# Reading a minibinder's interface with a lipoprotein carrier protein

The surface this binder covers is built from helices, strands and loops, with leucine, methionine and aromatic side chains lying among charged and polar ones. It belongs to an outer-membrane lipoprotein carrier protein from Crocinitomicaceae.

Target sequence: MKLISSILLFLLFASNLSAQEYTKIADPKGCKATLEKQHKETKSIQADFTETVTSSLLTAAQKGAGKMWYKRENKIRWEKSKPESQIILINGKAVRLQEKGKEVSSASSKMVVKKIQGLMVQMMTGEFLNEKEFKISYFENKSNYKLILTPKSDKMKRYVSEINLVFSKKEGTIKELTMLTDSDNKLVYSFSNMEVNGTINDSKFTSF

The starting minibinder has 67 residues and three helices: MDEELVEKFVSLFRDIFKGGYTEEKEEELEELFEELVKKDPAAEKMLMFAMLAEYIAQLKEKEKKEQ

Backbone model:
Amino acid sequence: MKLISSILLFLLFASNLSAQEYTKIADPKGCKATLEKQHKETKSIQADFTETVTSSLLTAAQKGAGKMWYKRENKIRWEKSKPESQIILINGKAVRLQEKGKEVSSASSKMVVKKIQGLMVQMMTGEFLNEKEFKISYFENKSNYKLILTPKSDKMKRYVSEINLVFSKKEGTIKELTMLTDSDNKLVYSFSNMEVNGTINDSKFTSF
Amino acid sequence: MDEELVEKFVSLFRDIFKGGYTEEKEEELEELFEELVKKDPAAEKMLMFAMLAEYIAQLKEKEKKEQ
């Protein structure tokens, strides 16, 4: 009985500590307007990222790292260097993929790569503020806004249970993107060294 | 929502991703995607998240094989 009571108190304390880091915004109009303006003004992004995949079925988190470049309208360079080299180039309709320094001509990845990378950019830029398929709850602390997106439909819940987006208040840039596919699987991107609206040579999206 | 078509899409995507790629399967995947989105525009985001969820699941399977 004492051991079970101690474990329960620890879990409640940890839960309360998490709630104390962020406070729900009762009237999110100002936060939403700020993020919408930032989204509309974003023409390009470049950043460093880390990628973490966790699941209760894995003995250790899978970690990756790389760099990304985005230029409006449909120009993406996603360059993962760890654990293995992978470069994805998207330039309008053109999709090119390099793995371990060799270009891969797998057609199976063109639509999938384009859709997944487009989805990632939509979340990073705050385009999801207009997404009708999710309920959005807004939170803040001293430095950041945190958006918690939950699916409205049961069909969507089958594939994603929650998305968390963390935006810097000062810089207006994404810091962290979390996707929970179910209670056992979690994908986290953390962004650093982000530059918004800097000059990016178009060759970044056409040449490995 | 056409549950049978969604399950067909996810199953075909999984097959392609596990190395069962053919040009015919890629065309079928694209046609299923377009058909589902035409019937219900909200399906586009759902299908994108379904593909991402399967990608994450495949990372788990690759880790097991390499360990």
């Amino acid at each position: 009985m004492k051991l079970i009571s101690s474990i329960l108190l620890f879990l409640l304390f940890a839960s309360n500590l998490s709630a104390q880091e962020y406070t729900k915004i009762a009237d999110p109009k100002g936060c939403k307007a700020t993020l919408e303006k930032q989204h509309k003004e974003t023409k390009s992004i470049q950043a460093d990222f880390t990628e973490t995949v966790t699941s209760s079925l894995l003995t250790a988190a899978q970690k990756g790292a790389g760099k990304m470049w985005y230029k409006r309208e449909n120009k993406i360079r996603w360059e993962k260097s760890k654990p293995e080299s992978q470069i994805i180039l998207i330039n309008g309709k053109a999709v090119r993929l390099q793995e371990k320094g060799k270009e891969v001509s797998s057609a199976s990845s063109k639509m999938v790569v384009k859709k997944i990378q487009g989805l990632m950019v939509q979340m990073m830029t705050g385009e999801f503020l207009n997404e009708k398929e999710f309920k959005i709850s807004y939170f803040e602390n001293k430095s950041n806004y945190k958006l918690i997106l939950t699916p409205k439909s049961d069909k969507m819940k089958r594939y994603v249970s929650e998305i968390n987006l963390v935006f810097s208040k000062k810089e207006g840039t994404i810091k962290e993107l979390t996707m929970l596919t179910d209670s056992d699987n979690k994908l986290v991107y953390s962004f650093s060294n982000m530059e918004v609206n800097g000059t990016i040579n178009d060759s970044k999206f056409t040449s490995f | 929502m056409d549950e049978e078509l969604v399950e067909k899409f996810v199953s075909l995507f999984r097959d392609i991703f596990k190395g069962g790629y053919t040009e015919e399967k890629e065309e079928e995947l694209e046609e299923l995607f377009e058909e589902l989105v035409k019937k219900d525009p909200a399906a586009e985001k759902m299908l994108m998240f379904a593909m991402l969820a399967e990608y994450i699941a495949q990372l788990k399977e690759k880790e097991k094989k390499e360990q």

Every structure here, and every gain, loss or tie in binding, is a computational estimate rather than a measurement. Each candidate is made from, and compared with, the best design so far, called the parent sequence. Mutated residues always belong to the binder, and the residues they contact belong to the target.

## Phe33→Asp + Ala42→Leu + Glu63→Lys

Q: Phe33, in helix 2, rests against target Met111 and Lys115. In helix 3, Ala42 meets Glu133, and Glu63 meets Leu58 and Gln62. Is this candidate predicted to bind more strongly than the parent sequence?

A: No, far weaker. It cannot be placed reliably on the target, so its contacts are unknown. Replacing an aromatic ring with a carboxylate may cost nonpolar packing, but any of the mutations could be responsible.

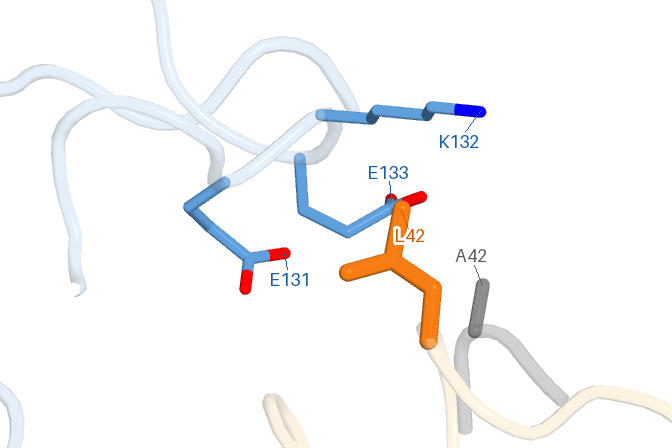
Ala42→Leu, overlaid on the parent's pose, with the old side chain gray, the new one orange and target Glu131, Lys132 and Glu133 blue. The close-ups each come from a single predicted structure, whose polar contacts are dashed; the text follows the consensus of the predictions, so the two can differ.

## Glu3→Asp + Met46→Thr + Met51→Leu

Q: Glu3, in helix 1, forms salt bridges with target Lys155 and Arg158. In helix 3, Met46 touches Lys155, Met156 and Tyr159, and Met51 touches Val112 and Lys115. Is predicted binding lower or higher after these mutations?

A: Lower. Asp3 only grazes Lys155, Thr46 loses Lys155, and Leu51 loses Val112. The shorter side chains may lack the reach this pose requires.

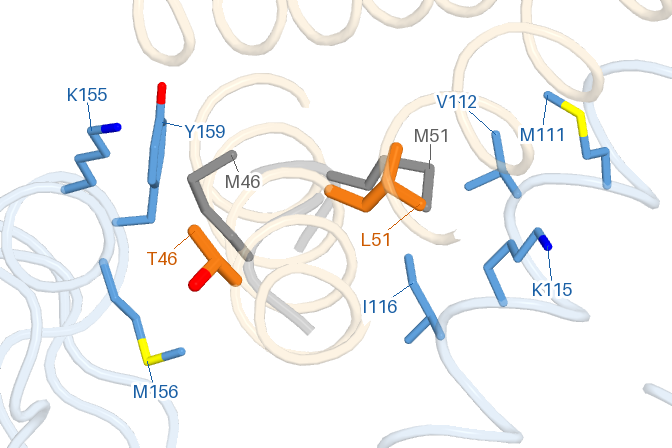
Met46→Thr and Met51→Leu near target Val112, Lys115, Lys155, Met156 and Tyr159.

## Met46→Trp + Phe49→Leu

Q: Met46 lies against target Lys155, Met156 and Tyr159. One turn along, Phe49 sits in a hydrophobic pocket that includes Leu119, Met123, Phe134 and Ile163. Keep or toss, going by predicted binding?

A: Toss; it worsens sharply, and no dependable pose emerges. Tryptophan may crowd its neighbors while leucine underfills the pocket, though the two effects cannot be separated.

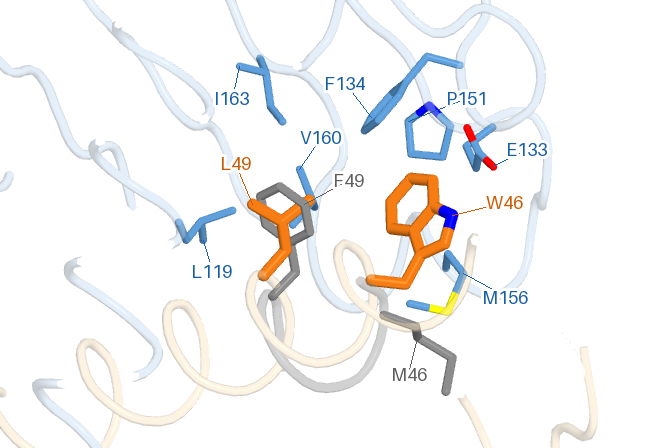
Met46→Trp and Phe49→Leu among target Leu119, Phe134, Met156 and Ile163.

## Lys45→Leu + Lys60→Val

Q: In helix 3, Lys45 touches target Leu119 and Phe128, hydrogen-bonds to Gln122 and forms a salt bridge with Glu131. Lys60 touches Leu57 and Leu58 and hydrogen-bonds to Asn185. Is this candidate a stronger predicted binder than the parent sequence?

A: Yes, far stronger, and it becomes the parent sequence. Leu45 nestles among Phe128, Asn130, Glu133, Phe134 and Met156, while Val60 meets Ser55, Leu57, Leu58 and Asn185. Both sites offer nonpolar surface, which these residues can probably cover without the cost of burying a charge. The credit belongs to the pair.

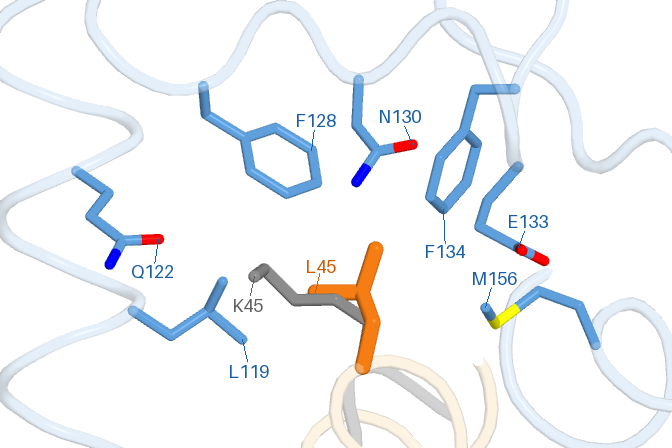
Lys45→Leu among target Gln122, Phe128, Phe134 and Met156.

## Tyr21→Gly + Glu30→Gln

Q: Tyr21, in a loop, now touches target Ser106, and Glu30, in helix 2, touches Met111. Is computed binding lower or higher afterward?

A: Neither; it is essentially the same, so the parent sequence stays. Gly21 has no lasting contact, and Gln30 still touches Met111. Binder Glu26 gains hydrogen bonds to target Ser106 and Ser108, perhaps offsetting the missing ring.

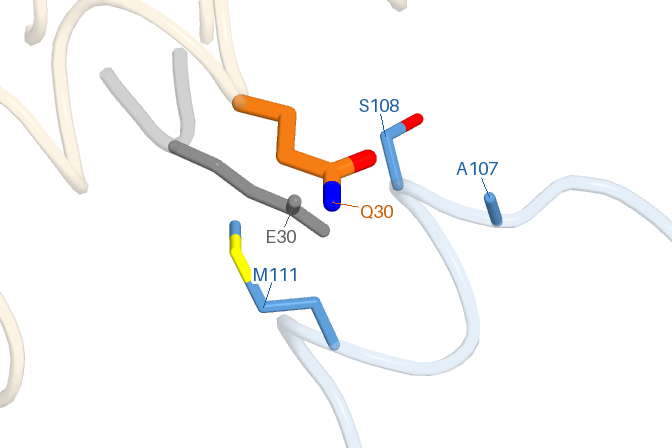
Glu30→Gln beside target Ala107, Ser108 and Met111.

## Tyr21→Asp + Glu30→Trp

Q: Tyr21 again starts against target Ser106, and Glu30 against Met111. Keep or toss, by predicted binding?

A: Either. Binding is about unchanged in the prediction, and the parent sequence remains. Asp21 skims Ser109, while Trp30 covers Met111 and Lys115. Both positions appear tolerant of changes in size and charge.

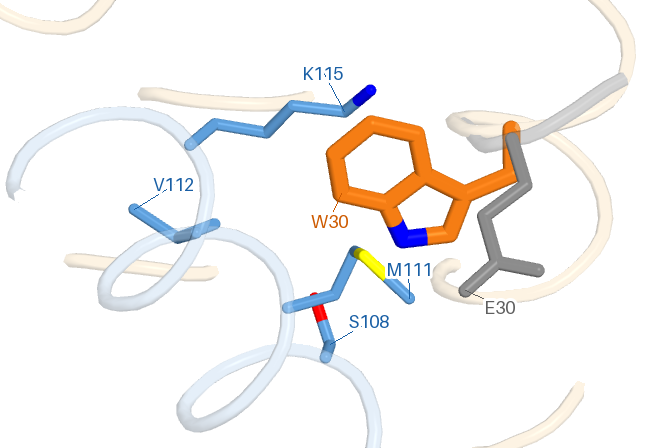
Glu30→Trp beside target Ser108, Met111, Val112 and Lys115.

## Phe33→Leu + Gln67→Arg

Q: Phe33 leans on target Met111 and Lys115. Gln67, at the C-terminus, touches Leu58 and hydrogen-bonds to Thr59 and the backbone of Ala60. Is this candidate expected to bind more strongly?

A: No, much more weakly. Leu33 makes no sustained contact, and Arg67 merely brushes Gln62. Losing both aromatic packing and the terminal hydrogen bonds probably outweighs the contacts that helix 1 gains.

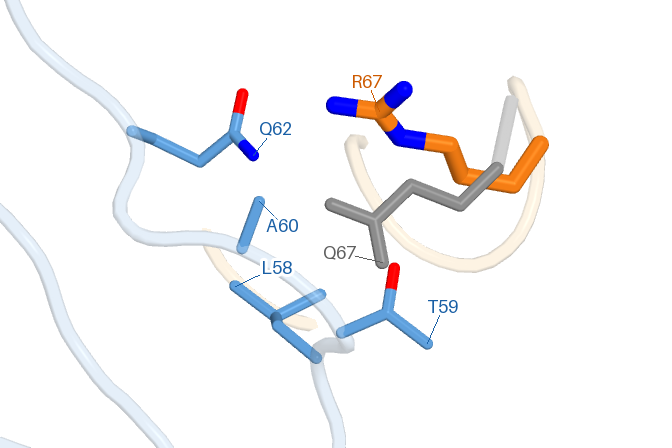
Gln67→Arg near target Leu58, Thr59, Ala60 and Gln62.

## Leu45→Pro + Met46→Leu + Gln67→Glu

Q: Leu45 contacts the target patch around Phe128 and Phe134, Met46 touches Lys155, Met156 and Tyr159, and Gln67 bonds to Thr59 and Ala60. Is modelled binding lower or higher with these mutations?

A: Lower. Pro45 retains only Glu133, whereas Leu46 keeps methionine's partners and Glu67 still bonds to Thr59. Proline is the likeliest culprit, since it gives up the aromatic patch and lacks the backbone NH used in helical hydrogen bonds.

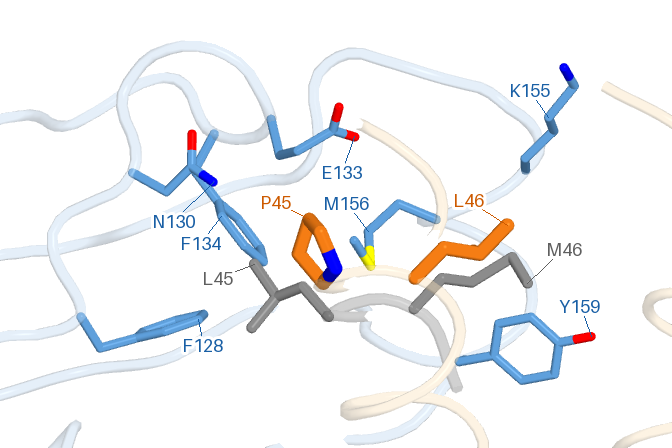
Leu45→Pro and Met46→Leu near target Phe128, Glu133, Phe134 and Met156.

## Leu59→Tyr + Val60→Trp

Q: Late in helix 3, Leu59 grazes target Gln62, and Val60 sits against Ser55, Leu57, Leu58 and Asn185. Keep or toss, on computed binding?

A: Toss; it worsens greatly. Tyr59 gains hydrogen bonds to Glu51 and Lys80, but Trp60 holds only Leu57. The indole is probably too bulky for valine's niche, and new hydrogen bonds do not guarantee a better interface.

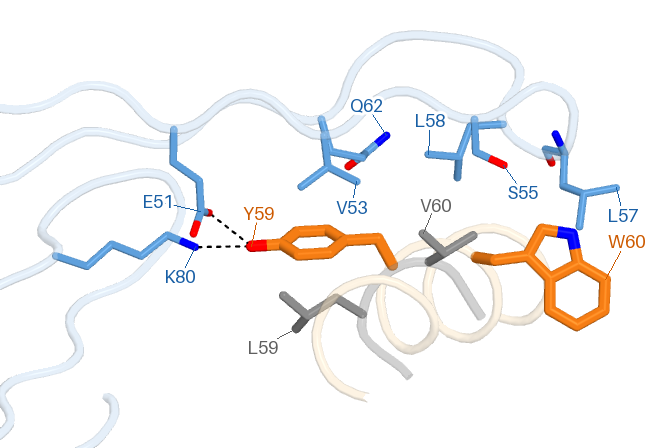
Leu59→Tyr and Val60→Trp near target Glu51, Leu57, Leu58 and Lys80.

## Leu45→Pro + Met46→Leu + Val60→Glu

Q: Leu45's partners include target Phe128 and Phe134, Met46's include Met156 and Tyr159, and Val60's include Leu57 and Leu58. Is this candidate a stronger predicted binder?

A: No, far weaker. Pro45 loses both phenylalanines, and Leu46 preserves its contacts. Glu60 hydrogen-bonds to Ser55 but loses Leu57 and Asn185. The drop exceeds that of the earlier Pro45 candidate, suggesting that charge suits position 60 poorly, although the two also differ at position 67.

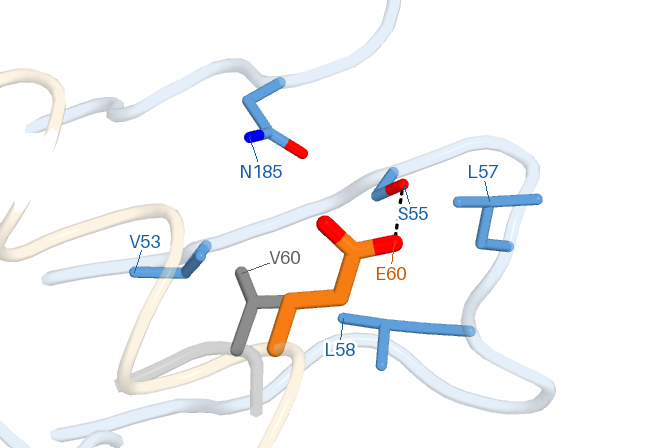
Val60→Glu among target Ser55, Leu57, Leu58 and Asn185.

## Phe13→Tyr + Glu44→Gln + Ala57→Val

Q: Phe13, in helix 1, touches target Val112. In helix 3, Glu44 forms a salt bridge with Lys115, and Ala57 just reaches Asn185. Is expected binding lower or higher afterward?

A: Lower. Tyr13 and Val57 keep the same partners, but Gln44 only brushes Gln122. The lost salt bridge is a plausible cause, though no candidate tests it alone.

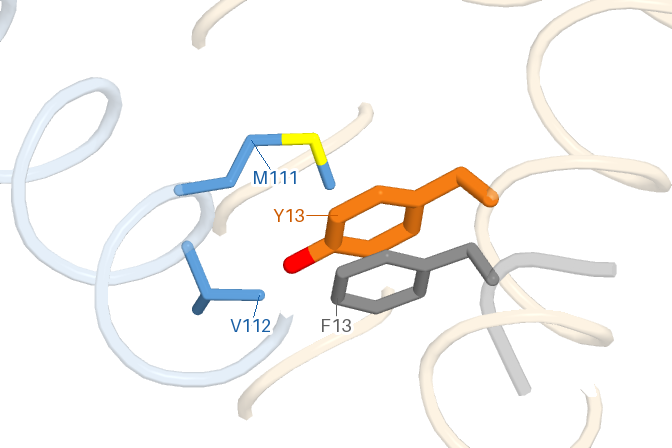
Phe13→Tyr beside target Met111 and Val112.

## Met46→Leu + Met48→Arg + Leu59→Gln

Q: Along helix 3, Met46 touches target Lys155, Met156 and Tyr159, Met48 touches Lys115 and Leu119, and Leu59 grazes Gln62. Keep or toss, by predicted binding?

A: Keep; it improves, making this the parent sequence. The binder shifts, and Leu46 now meets Phe134, Pro151 and Met156. Arg48 lies along Gly118 and Leu119 and hydrogen-bonds to the Lys115 backbone, while Gln59 has no steady partner. Arginine's long stem and polar tip may suit this helix surface. Leu46 also appears in two candidates predicted to be weaker, so any benefit from it may depend on context.

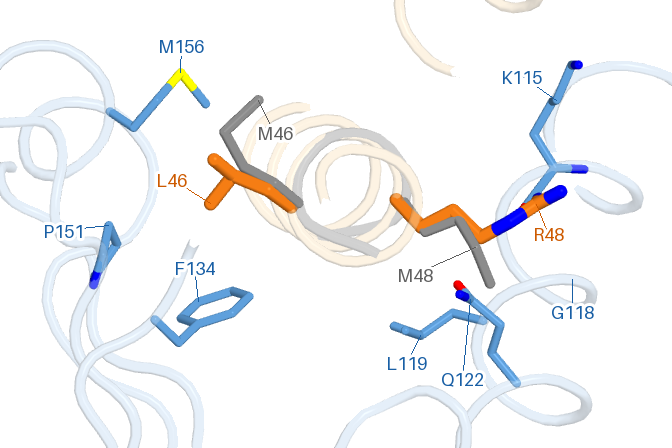
Met46→Leu and Met48→Arg, with the old binder overlaid on the new pose, near target Lys115, Leu119, Phe134 and Pro151.

## Val10→Ile + Asp40→Tyr + Glu63→Lys + Gln67→Arg

Q: Val10, in helix 1, touches target Tyr159, and loop residue Asp40 forms a salt bridge with Lys132. Glu63 meets Leu58 and Gln62, and Gln67 hydrogen-bonds to Leu57 and Thr59. Is this candidate predicted to bind more strongly?

A: No, far more weakly. Ile10 keeps Tyr159, but Tyr40 finds no stable partner, Lys63 loses Leu58, and Arg67 loses the hydrogen bonds. Removing polar anchors at both ends of helix 3 is the likely reason.

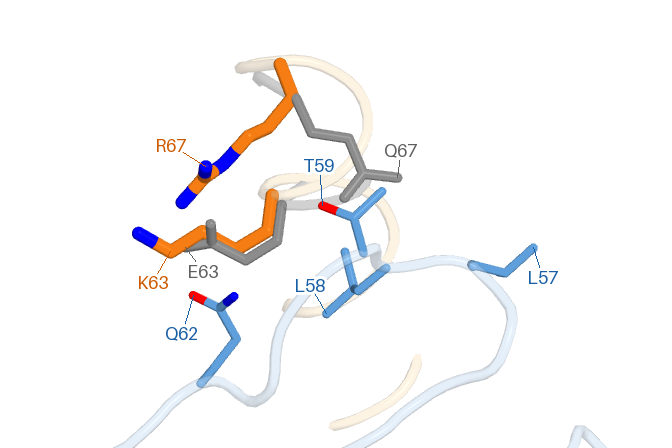
Glu63→Lys and Gln67→Arg near target Leu57, Leu58, Thr59 and Gln62.

## Phe17→Leu + Glu30→Asp + Ala50→Ile + Tyr55→Phe

Q: Phe17, in helix 1, touches target Val112, and Glu30 now forms a salt bridge with Lys115. In helix 3, Ala50 meets Tyr159, and Tyr55 meets Val112 and Ile116. Is predicted binding lower or higher after these mutations?

A: Higher, and this becomes the parent sequence. All four positions keep their partners, so their contacts do not explain the gain. Ile50 may cover Tyr159 more fully, and Phe55 may avoid placing a hydroxyl against nonpolar surface.

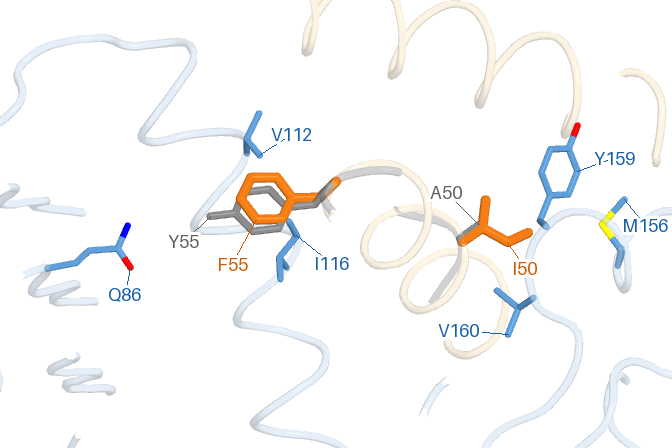
Ala50→Ile and Tyr55→Phe near target Val112, Ile116 and Tyr159.

## Met1→Glu + Glu7→Ile + Ile50→Val + Val60→Tyr

Q: N-terminal Met1 touches target Glu133 and Met156, and Glu7, in helix 1, forms a salt bridge with Lys155. Ile50 meets Tyr159, and Val60 meets Ser55, Leu57 and Leu58. Keep or toss, on modelled binding?

A: Toss; it worsens sharply. Glu1 disengages, Ile7 forfeits the salt bridge, and Val50 keeps Tyr159. Tyr60 leaves Ser55 and Leu57 for residues including Glu51, Val53 and Pro83. Its ring may not fit valine's site, and the N-terminal losses probably add to the cost.

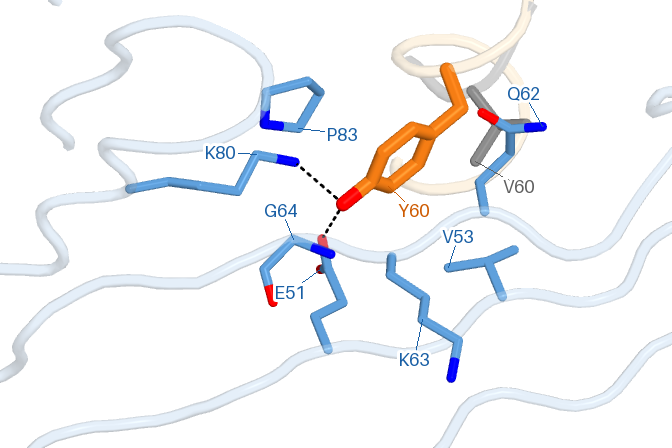
Val60→Tyr, with the old binder overlaid on the new pose, near target Glu51, Val53, Gln62 and Pro83.

## Ala42→Ser + Leu46→Val + Ala57→Leu

Q: Ala42 touches target Lys132, Leu46 sits among Phe134, Pro151 and Met156, and Ala57 skims Asn185. Is this candidate a stronger predicted binder than the parent sequence?

A: No, weaker. Ser42 adds hydrogen bonds to Asn130 and Glu133, and Leu57 stays marginal. Val46 trades Pro151 for Glu133. Being shorter and less helix-friendly, valine may fit here less well than leucine.

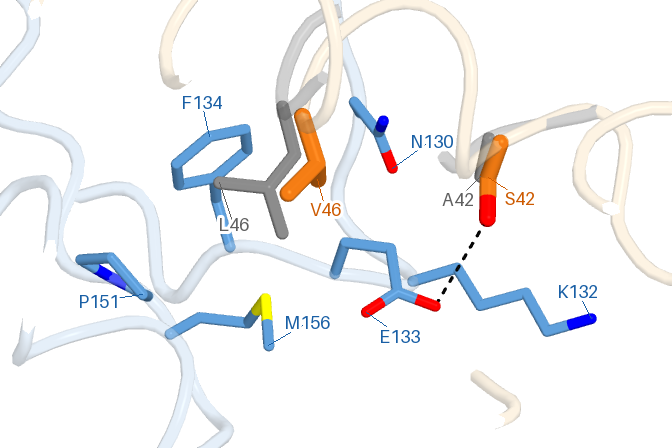
Ala42→Ser and Leu46→Val near target Asn130, Glu133, Phe134 and Pro151.

## Phe13→Val + Leu45→Ile + Arg48→Gly

Q: Phe13 now only grazes target Val112, and Leu45 touches Phe128 and Phe134. Arg48 bonds to the Lys115 backbone and lies along Gly118 and Leu119. Is computed binding lower or higher afterward?

A: Neither; it is essentially the same, and the parent sequence stays. Val13 loses touch, Gly48 scarcely reaches Leu119, and Ile45 meets Met123 and Phe134. Arginine therefore seems dispensable, perhaps because binder Phe33, Phe49 and Met51 gain contacts.

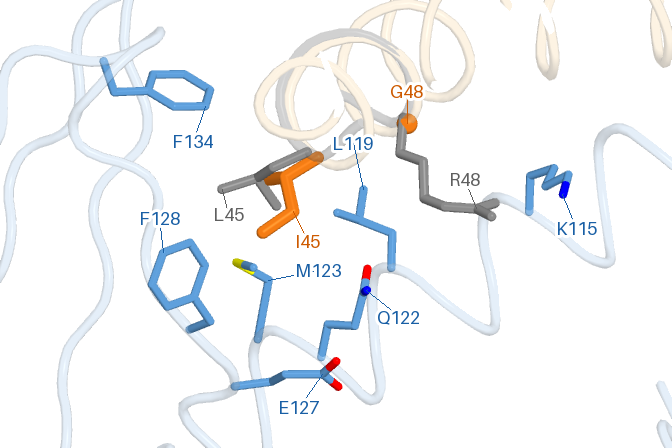
Leu45→Ile and Arg48→Gly near target Lys115, Leu119, Met123 and Phe134.

## What this target wants from a binder

The best design carries Lys45→Leu + Lys60→Val, then Met46→Leu + Met48→Arg + Leu59→Gln, then Phe17→Leu + Glu30→Asp + Ala50→Ile + Tyr55→Phe. It is predicted to bind far better than the start, with a confidently modelled interface.

Final sequence: MDEELVEKFVSLFRDILKGGYTEEKEEELDELFEELVKKDPAAELLLRFIMLAEFIAQQVEKEKKEQ

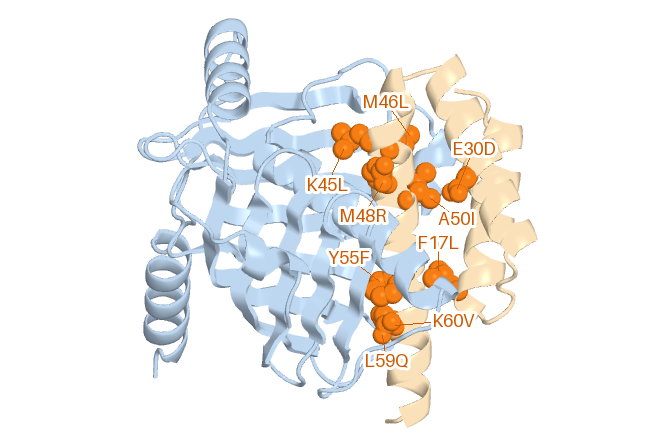
The whole final complex, with the target pale blue, the binder pale orange and side chains that differ from the start as orange spheres.

The predictions favor a hydrophobic face on binder helix 3. This means Phe49 in the pocket by target Leu119 and Ile163, leucine or isoleucine at 45 and leucine at 46 against target Phe134, and compact valine at 60 beside target Leu57 and Leu58. Binder Ile50, Leu52, Phe55 and Ile56 extend that face.

Around it, they favor acidic binder residues at 7 and 40, facing target Lys155 and Lys132, and Gln67 bonding to the target loop at Thr59. Binder positions 21, 30 and 48 appear more forgiving.

Because mutations come in groups, the warnings are inferences. The predictions disfavor lysine or proline at 45, charged or aromatic residues at 60, arginine at 67, and replacing phenylalanine at 33 or 49.